The starting design is a nanobody that lies along a strand of its target, a DUF7718 family protein from Halorussus. Every structure and binding effect described here is a computational prediction, not a measurement.

Target sequence: MPTFNYRYGVGSYRAKEYQIGVRAEPEVYDRESFAVVLFYTRSNGEYVEVAKIDDSEHEEGTVHFDRYYRADGANRKDFDVDVDSLFEAEDLVKDNWRRYARLYEENHEGQD

Starting nanobody: DVQLVESGGGLVQPGGSLRLSCAYSGSTSNINSVDWYRQAPGKERELVAGIFRRLGSPADSTNYADSVKGRFTISRDSAKNTVYLQMNSLKPEDTAVYYCNAFSVGGRDFYDYWGQGTQVTVSS

In silico complex, binder last:
């Protein structure tokens, strides 16, 4: 499990407790990178990422959305998000977490 | 180590109110967020409400399950290391054992801390 500055629960879906983790370095006002991650932990401690927005540099752009809840999500980075700040990215994931959880289960059923 | 102690549960009529407390003690400097969960017999445990501090924010942020929005309010008294859950307009479906849960932040390891729970029963 990656290091987060903070994390909190957002709800339960099909016996999994979903959380959001937030990382920013070095600080929110002077940060060089951030990540907002929707995840759950399996009973064996395995960390499962369902969706992530981060601003790591890539050739296509800086801010991107890793939509792991799609069937091909582990191999795809989307640069179609329009968020100007860490808090906007956090709110986007927080407001949509249940939909992402449902899609993850539908596309990855039986993988747990 | 961190210890969490819930209190304030009890029997109440529909439409009534209760205030739950979660007091945390011990090595509490790394506690950023505290969540309330509940579990009714034969049901999955579910998040009720959470309180946390965003990076650089002057105030706590809160999160609520849809089923309790507008009825429950979570708050924190940082001087007392205590989180409260004010539960108003209680319904029979709110009957459950309520647990508080805290996460430490910092370092590479995360430790989850859980209280023993407090029973809330909403019945006519």
């Amino acid at each position: 499990m990656p290091t987060f500055n903070y994390r909190y629960g957002v709800g339960s879906y099909r016996a999994k407790e979903y959380q959001i983790g937030v990382r920013a370095e070095p600080e929110v006002y002077d940060r060089e990178s951030f990540a907002v991650v929707l995840f759950y932990t399996r009973s064996n401690g395995e960390y499962v990422e369902v969706a992530k927005i981060d601003d790591s540099e890539h050739e296509e752009g800086t801010v991107h959305f890793d939509r792991y809840y799609r069937a091909d999500g582990a191999n795809r980075k989307d640069f179609d998000v329009d968020v100007d700040s860490l808090f906007e990215a956090e709110d986007l994931v927080k407001d949509n977490w249940r939909r992402y959880a449902r899609l993850y289960e539908e596309n990855h059923e039986g993988q747990d | 180590d961190v210890q969490l102690v819930e209190s304030g549960g009890g029997l109440v009529q529909p439409g009534g109110s209760l205030r739950l407390s979660c007091a945390y003690s011990g090595s509490t400097s790394n506690i950023n967020s505290v969540d309330w969960y509940r579990q009714a017999p034969g049901k999955e445990r579910e998040l009720v409400a959470g309180i946390f501090r965003r990076l650089g924010s002057p105030a706590d942020s809160t999160n609520y399950a849809d089923s309790v929005k507008g009825r429950f309010t979570i708050s924190r008294d940082s001087a007392k290391n205590t989180v409260y859950l004010q539960m108003n307009s209680l319904k029979p479906e709110d009957t459950a054992v309520y647990y508080c849960n805290a996460f430490s932040v910092g370092g590479r390891d995360f430790y989850d801390y859980w209280g023993q729970g407090t029973q809330v029963t909403v019945s006519s």

Numbering is sequential along each chain, with no antibody scheme. The binder's Ser33, Asp35 and Asn63 hydrogen-bond to the target backbone at Arg7 and Gly9. In CDR2, Phe52 rests on target Tyr6 and Tyr8, Leu55 nestles among target Asn5, Tyr6, Ala24 and Leu86, and Arg54 forms salt bridges with target Glu90 and Asp91. In CDR3, Phe103 and Phe110 both lean on target Arg7, while framework Arg45 pairs with target Glu17.

Each design mutates the current lead and is compared with it, beginning with this nanobody.

Would the binder bind better or worse after Leu55Met/Gly56His? Prediction: worse. In CDR2, a flexible methionine replaces the leucine beside target Tyr6 and Leu86, and histidine replaces a glycine with no lasting contact. No reliable pose emerges, so the new contacts are unknown.

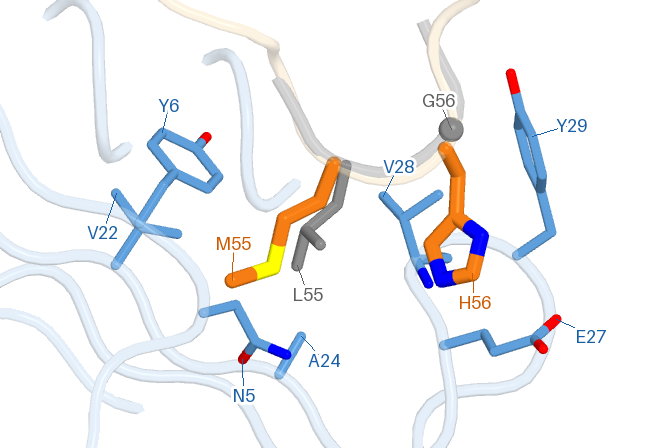
Leu55Met/Gly56His overlaid on the earlier pose near target Tyr6 and Val28, with old side chains gray, new ones orange and target residues blue. Each close-up shows one of several predicted models, with close polar atoms joined by dashes; the text goes by what most predictions agree on, which may be fewer bonds.

In which direction does Arg54Asn/Gly56Tyr/Gly107Tyr push binding? Prediction: sharply downward. Neutral asparagine cannot reproduce the arginine's salt bridges to target Glu90 and Asp91, and two loop glycines with little target contact become bulky. Either could explain why the model cannot place this binder.

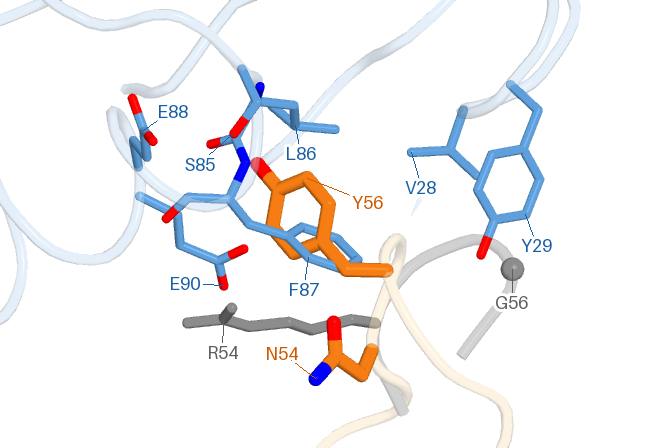
Arg54Asn/Gly56Tyr overlaid on the earlier pose near target Tyr29, Phe87 and Glu90.

Should we expect Arg53Ile/Gly56Phe/Phe103Gln to boost binding? Prediction: no, expect a steep decline. Arg53 only grazed target Tyr6, but Phe103 lay against target Arg7. With three changes and an uncertain pose, the cause stays open.

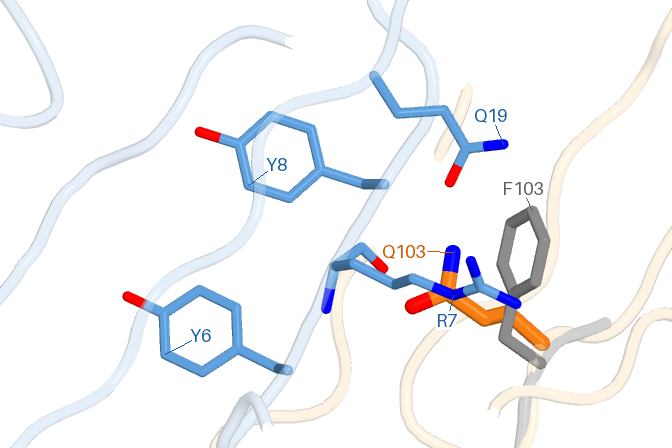
Phe103Gln overlaid on the earlier pose beside target Arg7 and Gln19.

Does Asn32Arg/Phe103Gln make the binder bind better? Prediction: no, it binds worse. CDR1's Asn32 sat against target Tyr6, and a long cation may fit poorly so close to target Arg7. The ring at 103 goes too, and the pose is again unresolved.

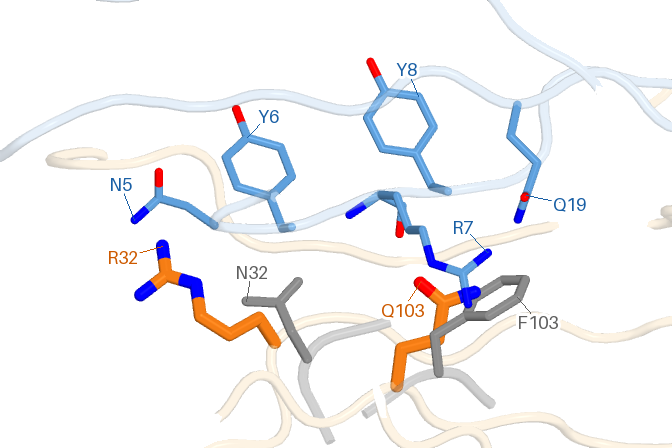
Asn32Arg/Phe103Gln near target Tyr6, Arg7 and Gln19.

True or false: Ser33Val/Leu55Pro would boost affinity. Prediction: false, affinity falls a long way. Ser33 hydrogen-bonded to the backbone of target Arg7, and valine has no hydroxyl to offer. Proline may also distort CDR2, though there is no trustworthy pose to check.

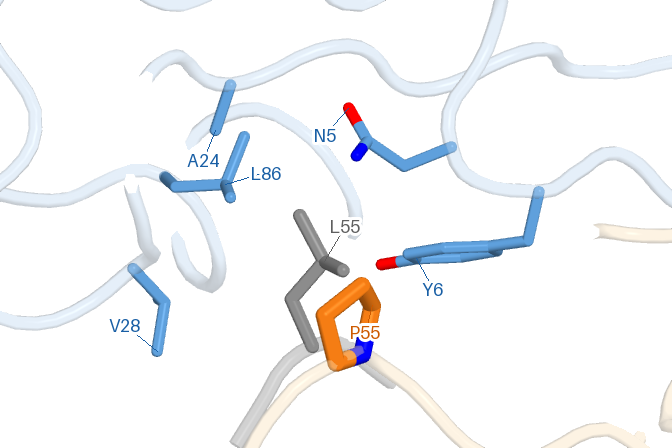
Leu55Pro overlaid on the earlier pose near target Tyr6, Ala24 and Leu86.

Is binding better or worse after Arg54Gly/Leu55Ala/Asp112Glu? Prediction: much worse, with no settled pose. CDR2 gives up the side chains that met target Glu90 and Leu86. That seems a likelier cause than lengthening Asp112 in CDR3, which only brushed target Arg7.

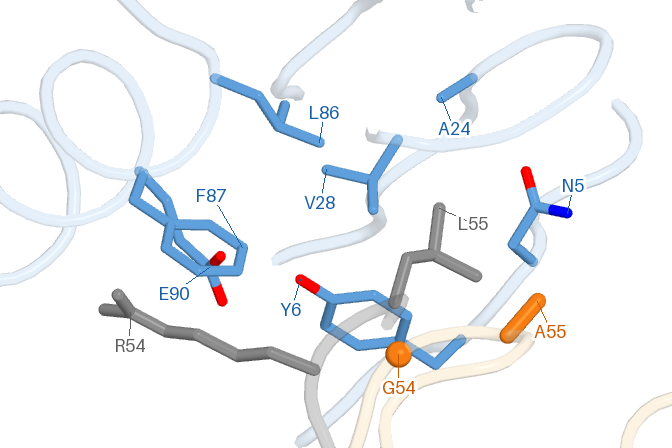
Arg54Gly/Leu55Ala overlaid on the earlier pose near target Tyr6, Leu86 and Glu90.

Which way does Arg54Ser/Leu55Ile push binding? Prediction: far downward, and the binder is not placed reliably. Isoleucine keeps 55 hydrophobic, but serine cannot form the salt bridges to the target's acidic residues. All three designs that replace Arg54 fare badly, which suggests it matters, although none changes it alone.

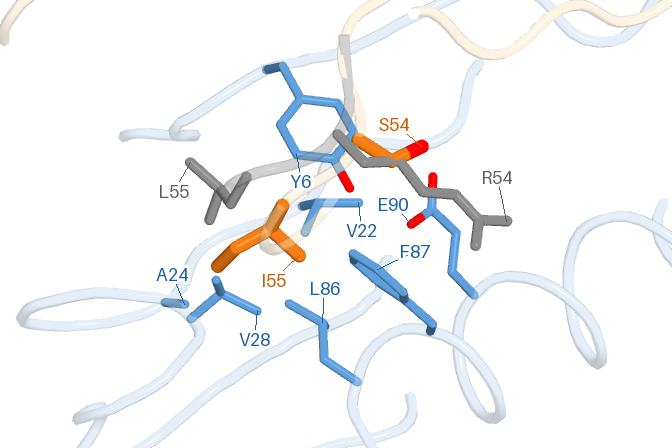
Arg54Ser/Leu55Ile overlaid on the earlier pose near target Leu86, Phe87 and Glu90.

Should we expect a boost from Ser33Leu/Phe110Trp? Prediction: no, expect a large drop. The hydroxyl at 33 is lost again, and a larger ring replaces the one against target Thr3, Phe4 and Arg7. No dependable pose shows which is responsible.

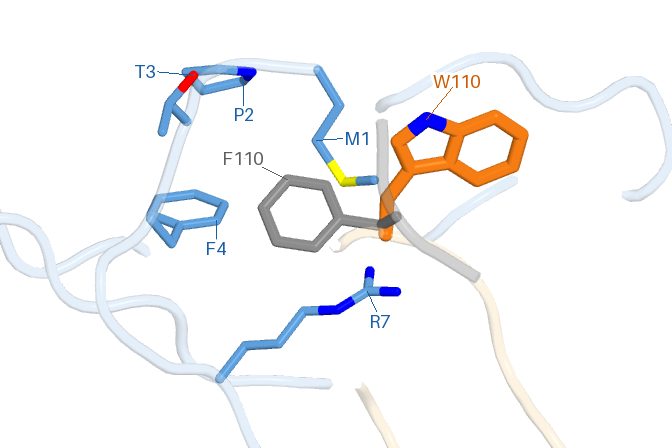
Phe110Trp overlaid on the earlier pose near target Thr3, Phe4 and Arg7.

Does Phe110Tyr/Asp112Ser improve binding? Prediction: yes, binding goes up. Tyr110 keeps none of the phenylalanine's steady contacts, and Ser112 skims target Arg7 just as aspartate did, so the contacts do not explain the gain. Both mutations carry forward in the current lead.

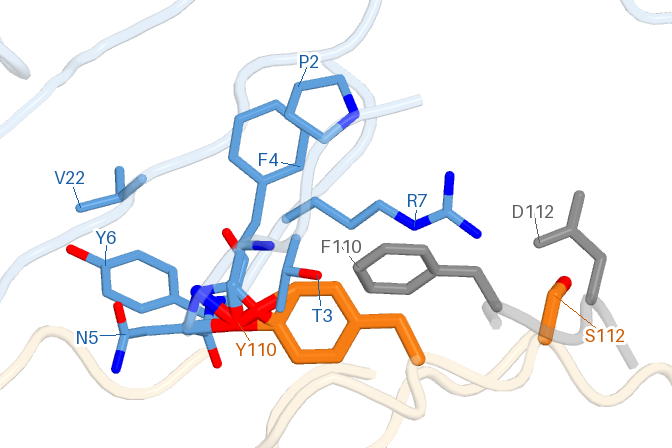
Phe110Tyr/Asp112Ser near target Thr3, Phe4 and Arg7.

True or false: Gly106Arg/Tyr110Phe would raise affinity. Prediction: false, it drops heavily. In the current lead, CDR3's Gly106 makes a backbone-to-backbone hydrogen bond with target Asn5, an approach that arginine might obstruct. The pose is uncertain, and the return to phenylalanine at 110 may contribute.

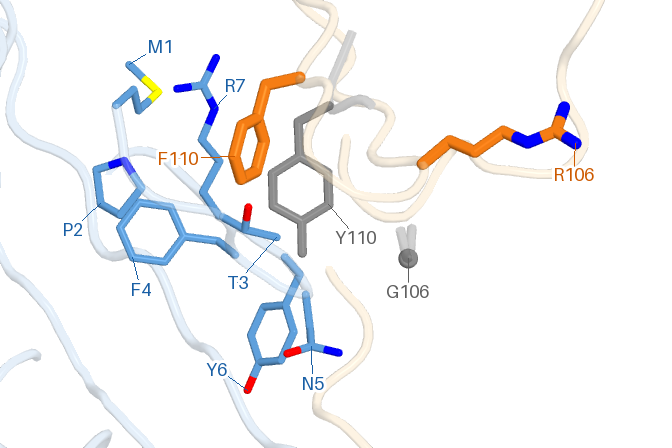
Gly106Arg/Tyr110Phe near target Phe4, Asn5 and Arg7.

Would binding be better or worse with Phe52Met/Tyr110Leu? Prediction: far worse, without a convincing pose. Tyr110 had no stable contact to lose, whereas Phe52 lay against target Tyr6 and Tyr8. Methionine may be a poor substitute for a flat ring there.

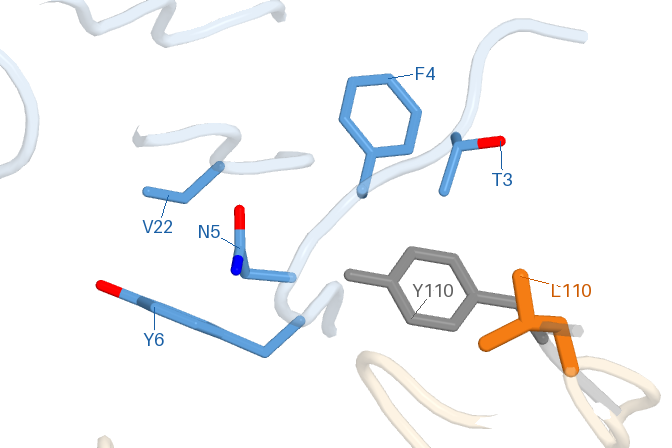
Tyr110Leu overlaid on the earlier pose near target Phe4, Asn5 and Tyr6.

In which direction does Phe52Met/Ser104Lys move binding? Prediction: steeply downward, again with no firm pose. CDR3's Ser104 made only glancing contact with target Asn5, and lysine adds bulk and charge. A second decline with Met52 points toward the lost ring, without isolating it.

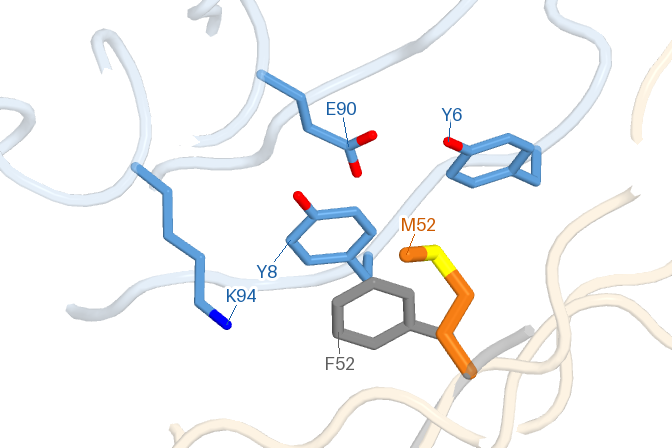
Phe52Met overlaid on the earlier pose beside target Tyr6 and Tyr8.

Should we expect Leu55Asp/Tyr111Ala to boost binding? Prediction: yes, a large boost is likely. In the current lead, Leu55 touches target Asn5 and Tyr6. Asp55 instead hydrogen-bonds to Asn5 and contacts target Val28, despite the like charge of target Glu27 nearby. In CDR3, Tyr111 had no steady contact, but the backbone of Ala111 bonds to target Arg7, perhaps because a smaller side chain lets the loop settle.

Elsewhere, binder Arg54 gains a hydrogen bond to target Tyr6, and binder Arg45 loses its salt bridge to target Glu17. The interface appears to readjust, so neither mutation can take sole credit. Both join the current lead.

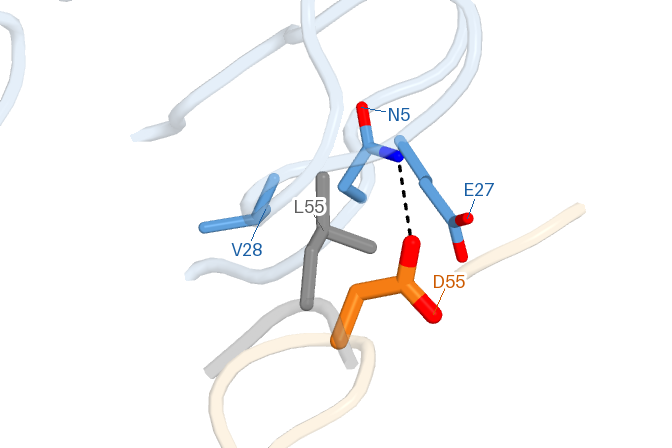
Leu55Asp beside target Asn5, Glu27 and Val28, with the old binder overlaid on the new pose.

Does Phe103Asp/Gly106Ser/Tyr110His make binding stronger? Prediction: no, it becomes much weaker. Phe103 now spans target Arg7, Tyr8, Gly9 and Gln19. Asp103 trades some of that coverage for a salt bridge to Arg7 and a hydrogen bond to Gln19. His110 keeps the tyrosine's contacts with target Met1 and Arg7, while Ser106 loses the glycine's light touch on target Thr3 and Phe4. An attractive new charge pair does not guarantee a better design.

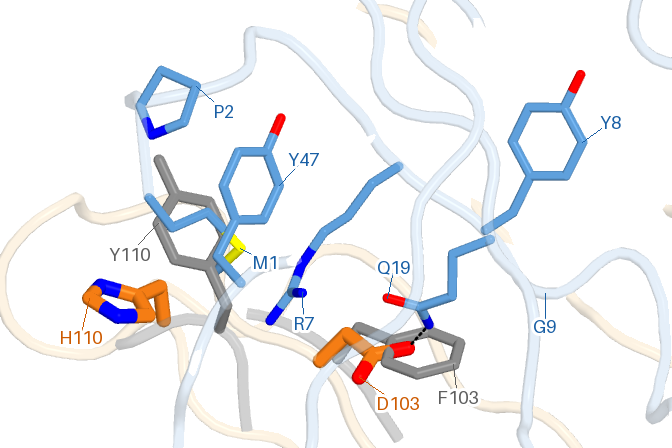
Phe103Asp/Tyr110His near target Met1, Arg7 and Gln19.

True or false: Ser29Gly/Phe103Ser/Tyr110Leu would boost affinity. Prediction: true, affinity goes up. Position 29 in CDR1 has no steady contact before or after. Ser103 stays against target Arg7 and hydrogen-bonds to target Gln19. Leu110 gives up the tyrosine's backbone bond to Arg7 but packs among target Met1, Pro2, Phe4, Arg7, Phe39 and Tyr47, a largely nonpolar patch that suits it.

Leu110 appeared earlier in a much poorer design, alongside Met52 and before the interface readjusted, so its value probably depends on context. All three mutations enter the current lead.

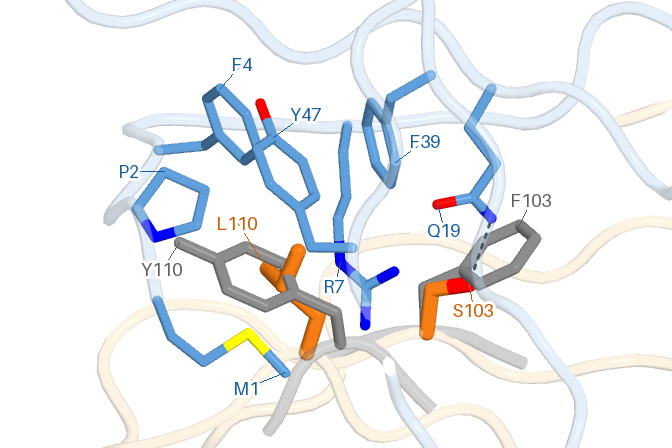
Phe103Ser/Tyr110Leu among target Phe4, Arg7, Gln19, Phe39 and Tyr47.

Is binding better or worse after Ser103Arg/Gly107Met/Ser112Tyr? Prediction: much worse. Three small CDR3 residues grow large: 103 beside target Arg7, 107 near target Thr3, and 112 near target Arg7 and Gln19. Crowding and arginine-arginine repulsion are plausible, but no clear pose confirms them.

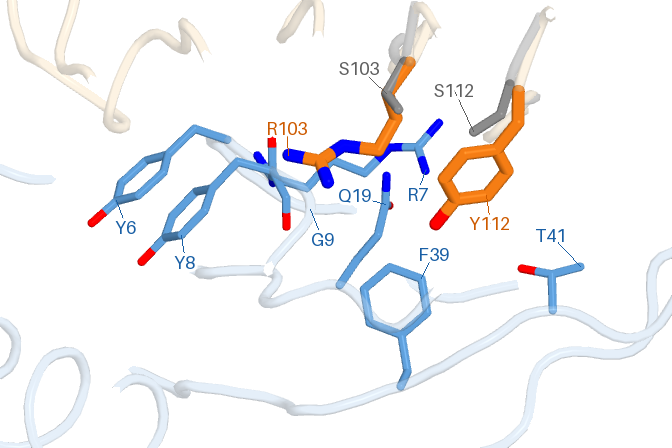
Ser103Arg/Ser112Tyr overlaid on the earlier pose near target Arg7 and Gln19.

Which way does Phe52Trp/Ser103Asp/Asp109Tyr push binding? Prediction: strongly downward. Trp52 still meets target Tyr6 and Tyr8, Asp103 adds a salt bridge to target Arg7, and Tyr109 in CDR3 packs on target Met1, which aspartate only grazed. However, binder Asn32 loses its contacts with target Tyr6 and Arg7, and binder Ser33 slips off target Tyr8. The larger ring may displace CDR1, or Asp103, present in two large declines, may suit the site poorly.

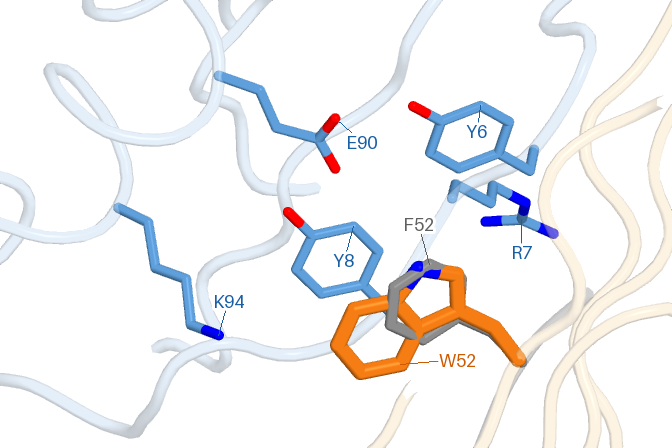
Phe52Trp near target Tyr6, Tyr8 and Lys94.

Should we expect Gly56Val/Ser112Thr to boost binding? Prediction: no, expect about the same. Val56 loses the glycine's faint contact with target Tyr29, and Thr112 brushes target Arg7 and Gln19 as serine did. Binder Arg54 gains packing on target Phe87 while binder Asp55 and Ser57 lose some of theirs, and such shifts may cancel. The current lead stays.

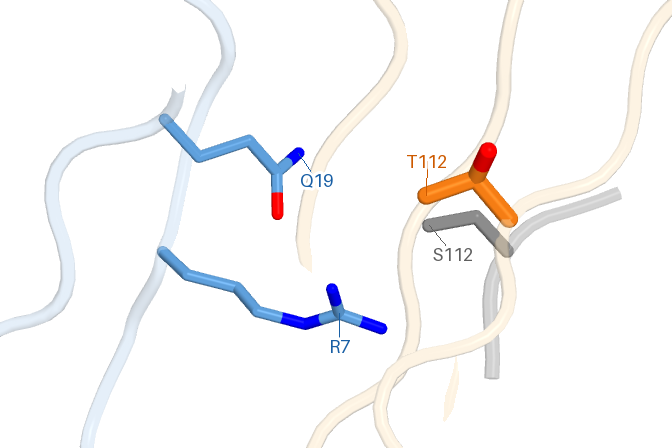
Ser112Thr beside target Arg7 and Gln19.

The best design overall therefore carries Ser29Gly/Leu55Asp/Phe103Ser/Phe110Leu/Tyr111Ala/Asp112Ser. It is predicted to bind far better than the start, with a confidently modelled interface.

Final nanobody: DVQLVESGGGLVQPGGSLRLSCAYSGSTGNINSVDWYRQAPGKERELVAGIFRRDGSPADSTNYADSVKGRFTISRDSAKNTVYLQMNSLKPEDTAVYYCNASSVGGRDLASYWGQGTQVTVSS

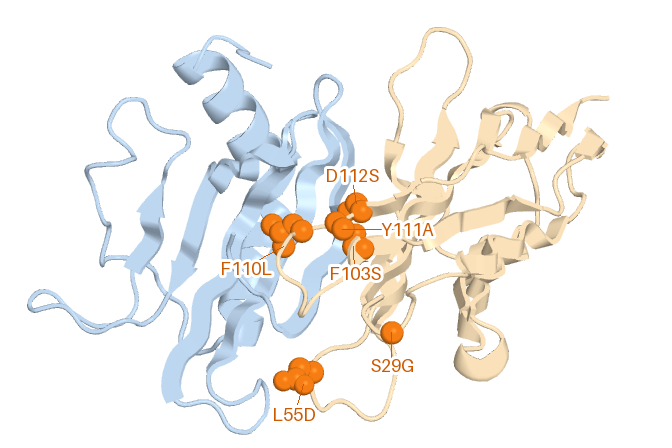
The final complex, with the target pale blue, the binder pale orange and side chains that differ from the start as orange spheres.

So what does this target want? The predictions favor a binder that follows the strand from target Asn5 to Gly9. Binder Asn32, Ser33 and Asp35 supply polar groups for its backbone, and the backbones of Ser104 and Ala111 bond to target Arg7. In CDR2, they favor phenylalanine at 52 against target Tyr6 and Tyr8, arginine at 54 for target Glu90, and aspartate at 55 bonding to target Asn5. In CDR3, the favored combination is a small, neutral hydrogen-bonding residue at 103, leucine at 110 for the patch around target Phe4, Phe39 and Tyr47, and small residues at 111 and 112.

The predictions discourage replacing binder Phe52, Arg54 or Gly106, making 33 hydrophobic, putting a ring at 56, or placing either charge at 103. Every design changed several positions at once, so these preferences are best read as combinations to try.